Engineer: The target is the protein component of ribonuclease P, the tRNA-processing enzyme, from Campylobacter portucalensis. The binder is a nanobody.

Target sequence: MSLKHQNDFNEIYQKANKWHCECAVIYFLEDRKCRFAVVASKKVGNAVKRNRAKRVMREILLKMEDDLKFGSFVFIAKKDINSMKFIDIYRNFKWSFKKLKALK

Starting nanobody: DVQLVESGGGLVQPGGSLRLSCAASGDTDDIIIMGWYRQAPGKQRELVATIIVYELPGYADSVKGRFTISRDNAKNTVYLQMNSLRPEDTAVYYCNALVLKGTYGDEDYWGQGTLVTVSS

Structure prediction before any mutation:
Amino acid sequence: MSLKHQNDFNEIYQKANKWHCECAVIYFLEDRKCRFAVVASKKVGNAVKRNRAKRVMREILLKMEDDLKFGSFVFIAKKDINSMKFIDIYRNFKWSFKKLKALK
Amino acid sequence: DVQLVESGGGLVQPGGSLRLSCAASGDTDDIIIMGWYRQAPGKQRELVATIIVYELPGYADSVKGRFTISRDNAKNTVYLQMNSLRPEDTAVYYCNALVLKGTYGDEDYWGQGTLVTVSS
């Protein structure tokens, strides 16, 4: 499900559980609807680096979507995502989802 | 550390408009969310609008369609355009920034507030 058409994340910011991993801040609010957004913090760098970070996080979402509970997710990349191998980013996200109780 | 300075508050008639500004200084590259809260006398502070990393605005239901949050990246400034103001919008408006701290943390920073009064 595309998240770029969801423009109101006020409820997520107020109510969602939040977890910091090495490469991202991850928000999760359990809900009947699935909504996702990926963004990159300013510290990630220029537009090329920020767009790569977003693409990496979208790939993780695609690989894990069948394992995730229904709800709203916001992923905010941090600068360390630039220097991490994909497998390590994936492991960070998977652990974060466990901590957020976002796994089925 | 981040410092936030609000401006643009004042007295306005119902139906009028105001534009609030929040200038951020300091470690602004570590800011991941900025927003506006308001607090009316005798009420809890409430979230009015947020903007996540220049891209994802969000609004309280009571202000949707009337308020618009935006950001000037070059100046590290966030704006709240408030149109069709009502007496119930009267409050002190506070700018907020959520700032990354180290690898695993974050911290909220607040401005001192700017008063908006909507009265006949």
């Amino acid at each position: 499900m595309s998240l770029k058409h969801q423009n109101d994340f006020n409820e997520i910011y107020q109510k969602a559980n939040k977890w910091h991993c090495e490469c991202a801040v991850i928000y999760f609010l359990e809900d009947r609807k699935c909504r996702f957004a990926v963004v990159a913090s300013k510290k990630v760098g220029n537009a090329v680096k920020r767009n790569r970070a977003k693409r990496v996080m979208r790939e993780i979402l695609l690989k894990m979507e069948d394992d995730l509970k229904f709800g709203s997710f916001v992923f905010i990349a941090k600068k360390d995502i630039n220097s991490m191998k994909f497998i390590d980013i994936y492991r960070n996200f998977k652990w974060s989802f466990k901590k957020l109780k976002a796994l089925k | 550390d981040v410092q936030l300075v609000e401006s643009g508050g004042g007295l306005v008639q119902p139906g009028g408009s105001l534009r609030l500004s929040c200038a951020a200084s300091g470690d602004t590259d570590d800011i991941i969310i900025m927003g506006w809260y308001r607090q009316a006398p005798g009420k809890q502070r409430e979230l009015v609008a947020t903007i996540i990393v220049y891209e994802l605005p969000g609004y309280a239901d009571s202000v949707k369609g009337r308020f618009t949050i935006s950001r000037d990246n070059a100046k590290n400034t966030v704006y709240l355009q408030m149109n069709s103001l009502r007496p119930e919008d009267t409050a002190v408006y506070y700018c907020n920034a959520l700032v990354l701290k180290g690898t695993y943390g974050d911290e909220d920073y607040w401005g001192q507030g700017t008063l908006v009064t909507v009265s006949s």

What is the site like?

Analyst: It spans strands carrying His20, Val39 and Ile76 and helices carrying Phe9, Asn10 and Tyr13, with several lysines around them. Numbering is sequential along each chain, not an antibody scheme. Every structure and effect on binding here is computed, not measured.

Engineer: The nanobody's Gly58, in CDR2, grazes the target's Asp8, Phe9 and Asn10. How is binding affected by Gly58Asn?

Analyst: Negatively, in the prediction. The mutant has no reliable pose, so the cause is uncertain, but there may be little room for a side chain here.

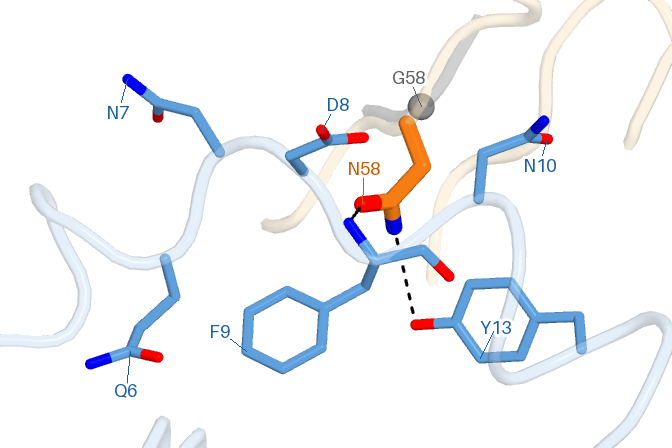
Gly58Asn near Asp8, Phe9 and Asn10, with the old residue gray, the new one orange and target residues blue. Each close-up shows one of several predicted models, with close polar atoms joined by dashes; the text follows the consensus of the predictions, so the two can differ.

Engineer: Tyr104, in CDR3, rests on the target's His20 and Cys21. What does Tyr104Arg do to recognition?

Analyst: Predicted recognition suffers badly, with no convincing placement. A flexible, charged chain is probably a poor substitute for the ring.

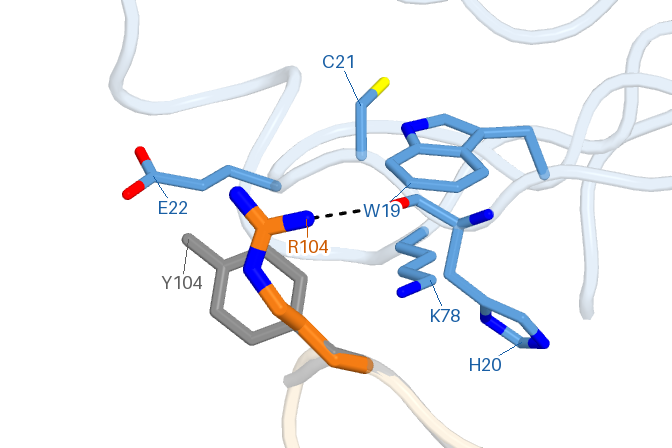
Tyr104Arg with the target's His20, Cys21 and Glu22.

Engineer: Pro57, in CDR2, only brushes the target's Asn7, Asp8 and Phe9. Is Pro57Thr likely to hurt the interaction?

Analyst: No, it should help, and this becomes the working design. Thr57 hydrogen-bonds to Asn7. The nanobody's Val48 and Thr50 gain backbone hydrogen bonds to Asn10 and Ile52 meets Phe9, while Tyr59 loses its backbone bond to Asp8. Removing proline may let the segment resettle.

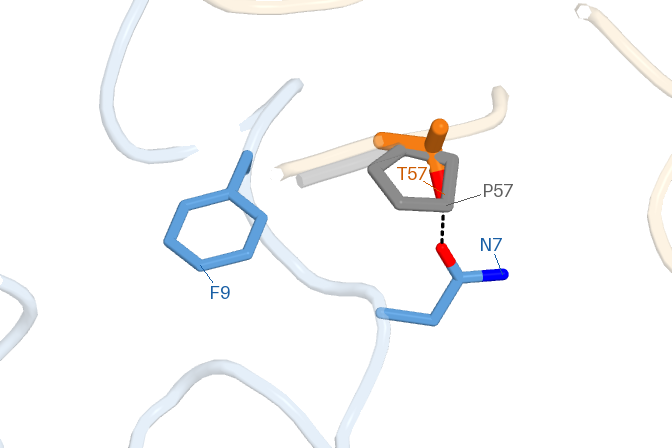
Pro57Thr with the target's Asn7 and Phe9.

Engineer: Gly105, in CDR3, has slight contact with the target's His20. Does Gly105Tyr weaken binding?

Analyst: Yes, it is predicted to. The pose is uncertain, though the loop may need glycine's flexibility or small size.

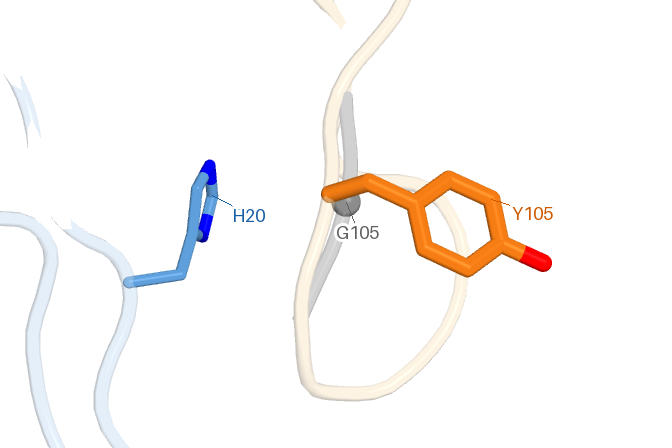
Gly105Tyr with the target's His20.

Engineer: Val53, in CDR2, lies against the target's Val39 and Ser41. Is the Val53Lys mutant a stronger binder?

Analyst: No, it is predicted to be much weaker, with no dependable pose. A long, charged chain probably fits poorly against this largely nonpolar patch.

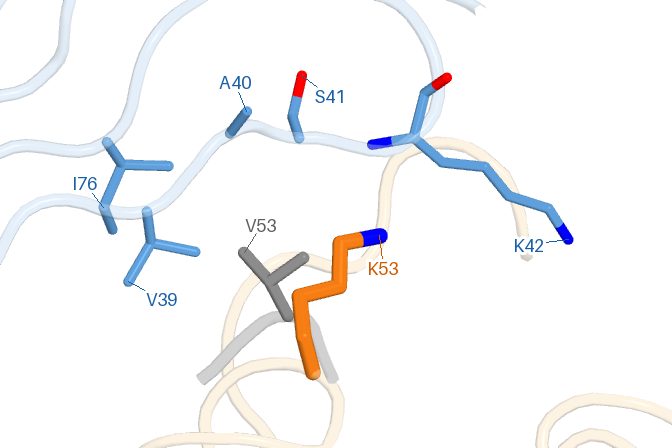
Val53Lys with the target's Val39, Ser41 and Ile76.

Engineer: Asp29, in CDR1, now touches the target's Lys42. Does Asp29Trp make the nanobody stick better?

Analyst: No, modelled binding is far worse, and the docking is unresolved. A bulky, neutral ring presumably suits the neighbouring lysines less than a small acid does.

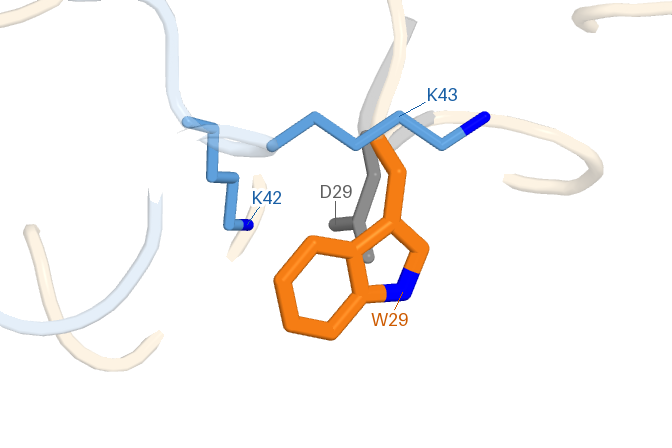
Asp29Trp with the target's Lys42 and Lys43.

Engineer: Ile33, in CDR1, contacts the target's Tyr13 and Tyr27, while Tyr54, in CDR2, packs against and hydrogen-bonds to Lys42. How do Ile33Val and Tyr54Phe together affect binding?

Analyst: Positively, by prediction, so both join the working design. Val33 keeps only Tyr13, Phe54 has no lasting contact, and the nanobody's Val53 gains Ile76. The trimmed side chains may allow closer seating, but neither mutation can be credited alone.

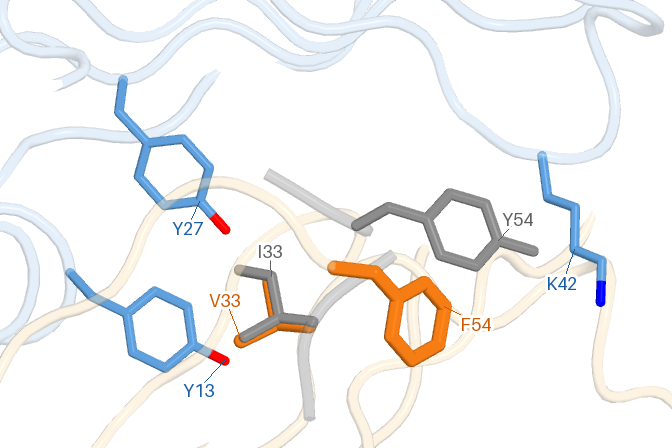
Ile33Val and Tyr54Phe with the target's Tyr13, Tyr27 and Lys42.

Engineer: Tyr59, in CDR2, now makes a backbone hydrogen bond to the target's Asn10. What is the effect of Tyr59Glu on recognition?

Analyst: Computed recognition improves, and the mutation is carried forward. Glu59 hardly touches Asn10, but the nanobody's Thr50 now packs there, and Phe54 meets Lys42. The gain may be indirect, or reflect added negative charge near a lysine-rich target.

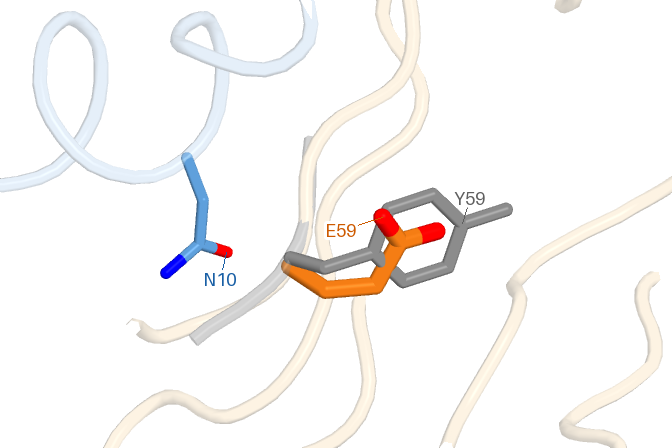
Tyr59Glu with the target's Asn10.

Engineer: Val33 sits on the target's Tyr13, and Phe54 on Lys42. Are Val33Thr and Phe54Met together likely to hurt?

Analyst: Yes, they likely hurt a great deal. Thr33 adds a hydrogen bond to Tyr13, but Met54 finds no stable partner. The nanobody's Ile32 leaves Ile76, Thr50 loses a hydrogen bond to Asn10, and Asp29 shifts from Lys42 to Lys43. The new bond apparently cannot offset these losses, and either mutation could be responsible.

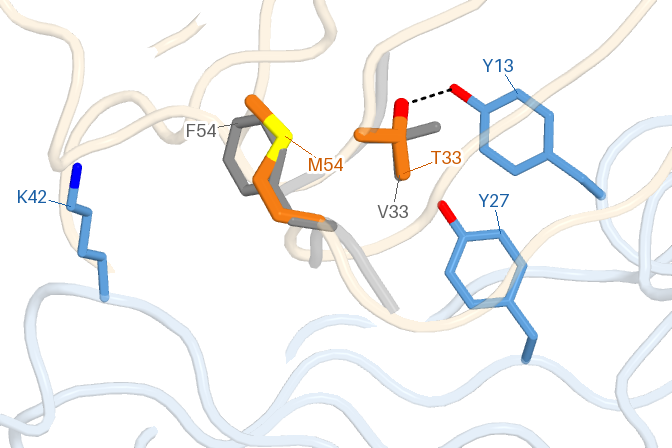
Val33Thr and Phe54Met with the target's Tyr13, Tyr27 and Lys42.

Engineer: In CDR3, Leu98 touches the target's Tyr13, and Tyr104 covers His20, Cys21 and Glu22. Do Leu98Tyr and Tyr104Val weaken binding?

Analyst: Yes, sharply, in a prediction that leaves the pose in doubt. Losing the ring at 104 could be enough, so this says little about Leu98Tyr alone.

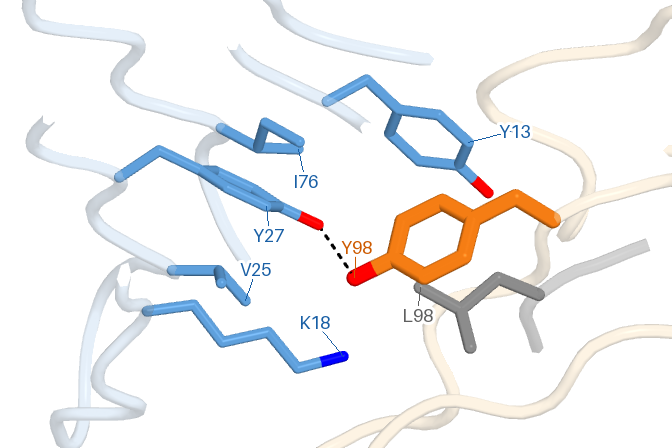
Leu98Tyr and Tyr104Val with the target's Tyr13, Lys18 and Tyr27.

Engineer: Thr28, in CDR1, has no consistent target contact. Is the Thr28Glu mutant a stronger binder?

Analyst: No, it is expected to bind about as well, and is not kept. The nanobody's Asp29 picks up Lys43, but Glu28 has no regular partner, which probably explains why its charge adds little.

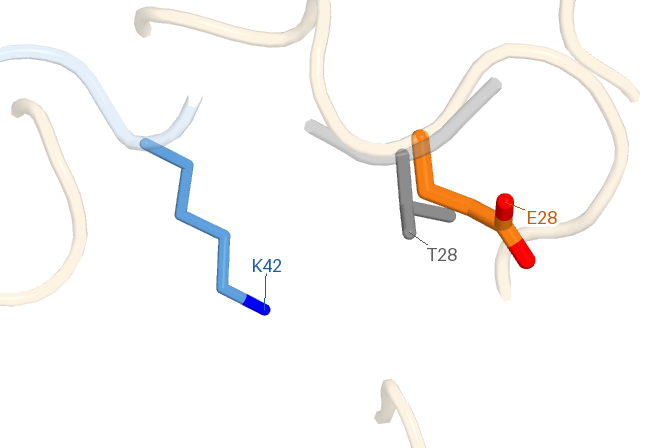
Thr28Glu with the target's Lys42.

Engineer: Tyr104 still lies across the target's His20, Cys21 and Glu22. Does Tyr104Ser make the nanobody stick better?

Analyst: No, predicted binding is much worse. Ser104 merely skims His20 and Lys78, and the nanobody's Thr103 loses Glu22, although Asp29 gains Lys43. A hydroxyl alone seemingly cannot replace the ring's broad surface.

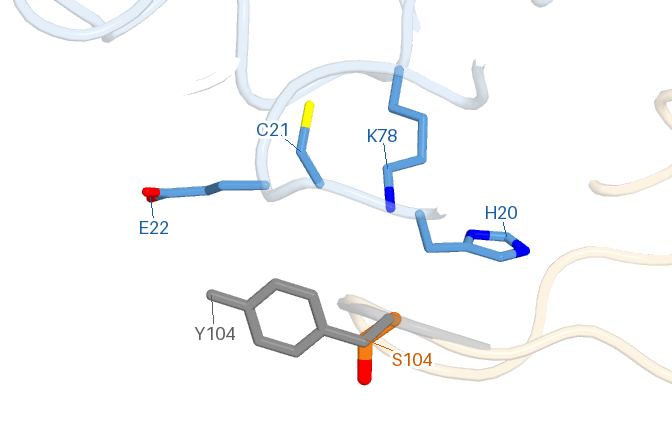
Tyr104Ser with the target's His20, Cys21, Glu22 and Lys78.

Engineer: Ile32, in CDR1, packs against the target's Ile76. How is binding affected by Ile32Thr?

Analyst: Very negatively, according to the model, which gives no trustworthy pose. A shorter, polar side chain likely spoils a hydrophobic contact.

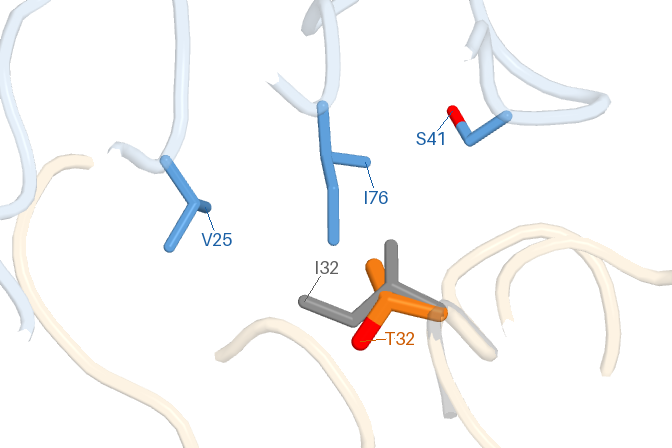
Ile32Thr with the target's Val25, Ser41 and Ile76.

Engineer: Val53 now touches the target's Val39, Ser41 and Ile76. What does Val53Ala do to recognition?

Analyst: Predicted recognition improves, making this the working design. Ala53 touches only Val39, so extra contact cannot explain the gain. Together with the lysine result, this suggests a tight spot that prefers a small side chain.

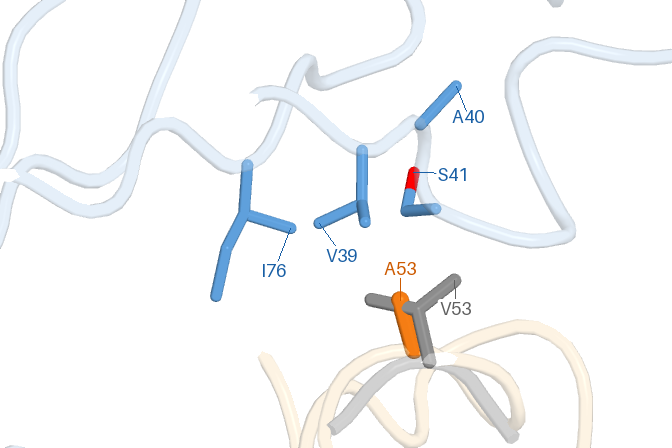
Val53Ala with the target's Val39, Ser41 and Ile76.

Engineer: Tyr104 contacts the target's His20 and Cys21. Asp106, also in CDR3, forms a salt bridge with Lys18, and packs against and hydrogen-bonds to His20. Are Tyr104Arg and Asp106Gln together likely to hurt?

Analyst: Yes, they likely hurt severely. Arg104 just grazes Trp19 and His20, and Gln106 keeps the hydrogen bond but not the salt bridge. In CDR1, Asp29 loses Lys42 and Ile32 loses Ile76, while Asp30 gains packing on Lys43. Tyr104Arg was already damaging alone, so the share due to Asp106Gln is unknown.

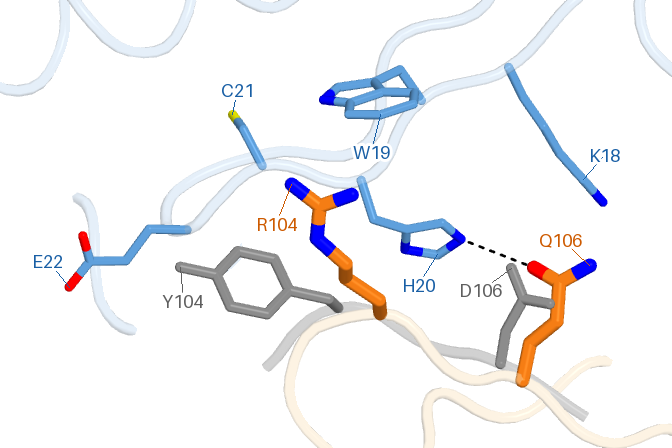
Tyr104Arg and Asp106Gln with the target's Lys18, Trp19, His20 and Cys21.

Engineer: Leu56, in CDR2, nestles against the target's Phe9 and Val39. Does Leu56Pro weaken binding?

Analyst: Yes, greatly, in the prediction, and no clear pose emerges. Proline probably both shortens the hydrophobic reach and constrains the backbone.

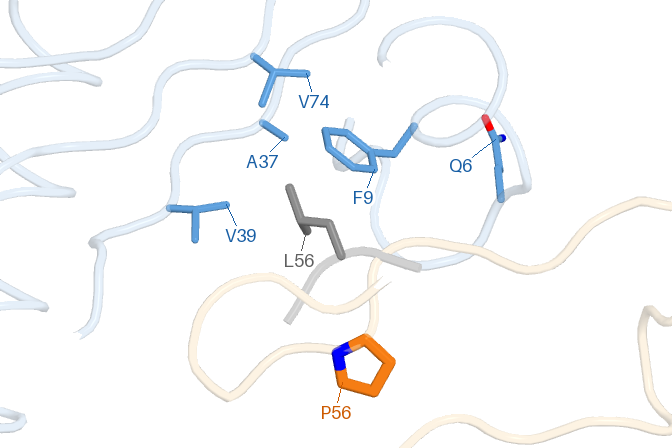
Leu56Pro with the target's Phe9, Ala37 and Val39.

Engineer: Which design comes out best overall?

Analyst: The one carrying Ile33Val, Val53Ala, Tyr54Phe, Pro57Thr and Tyr59Glu. Its predicted binding is far better than the starting nanobody's, and its interface is modelled with confidence.

Final sequence: DVQLVESGGGLVQPGGSLRLSCAASGDTDDIIVMGWYRQAPGKQRELVATIIAFELTGEADSVKGRFTISRDNAKNTVYLQMNSLRPEDTAVYYCNALVLKGTYGDEDYWGQGTLVTVSS

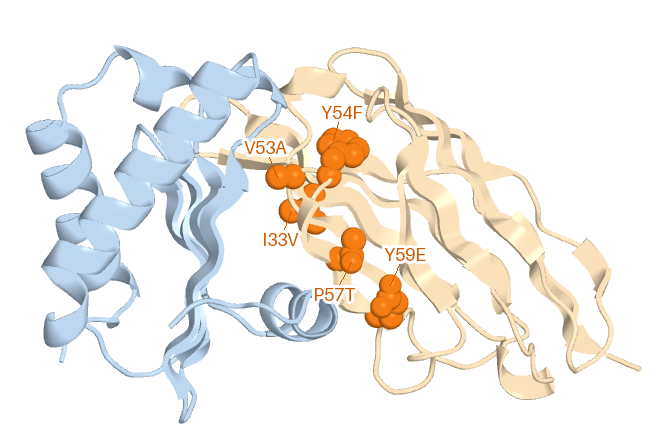
The final complex, with the target pale blue, the nanobody pale orange and side chains that differ from the start as orange spheres.

Engineer: So what does this target want from a binder?

Analyst: The predictions favor a hydrophobic centre, with the nanobody's Ile32, Ile52 and Leu56 covering the target's Phe9, Val39, Val74 and Ile76, and a small residue at nanobody position 53. Val33 and Leu98 rest on the target's Tyr13, while Thr50 hydrogen-bonds to Asn10. Tyrosine at nanobody position 104, against the target's His20 and Cys21, is preferred to every replacement tried.

Around that centre, the model pairs nanobody acids with target lysines: Asp29 with Lys42, Asp30 with Lys43, Glu55 with Lys54 and Asp106 with Lys18, though only Asp29 is tested alone. Threonine at nanobody position 57 and glutamate at 59 are also favored, perhaps through how they seat CDR2.

The predictions argue against replacing Gly58 or Gly105 with larger residues, and against tryptophan at 29, threonine at 32, lysine at 53 and proline at 56.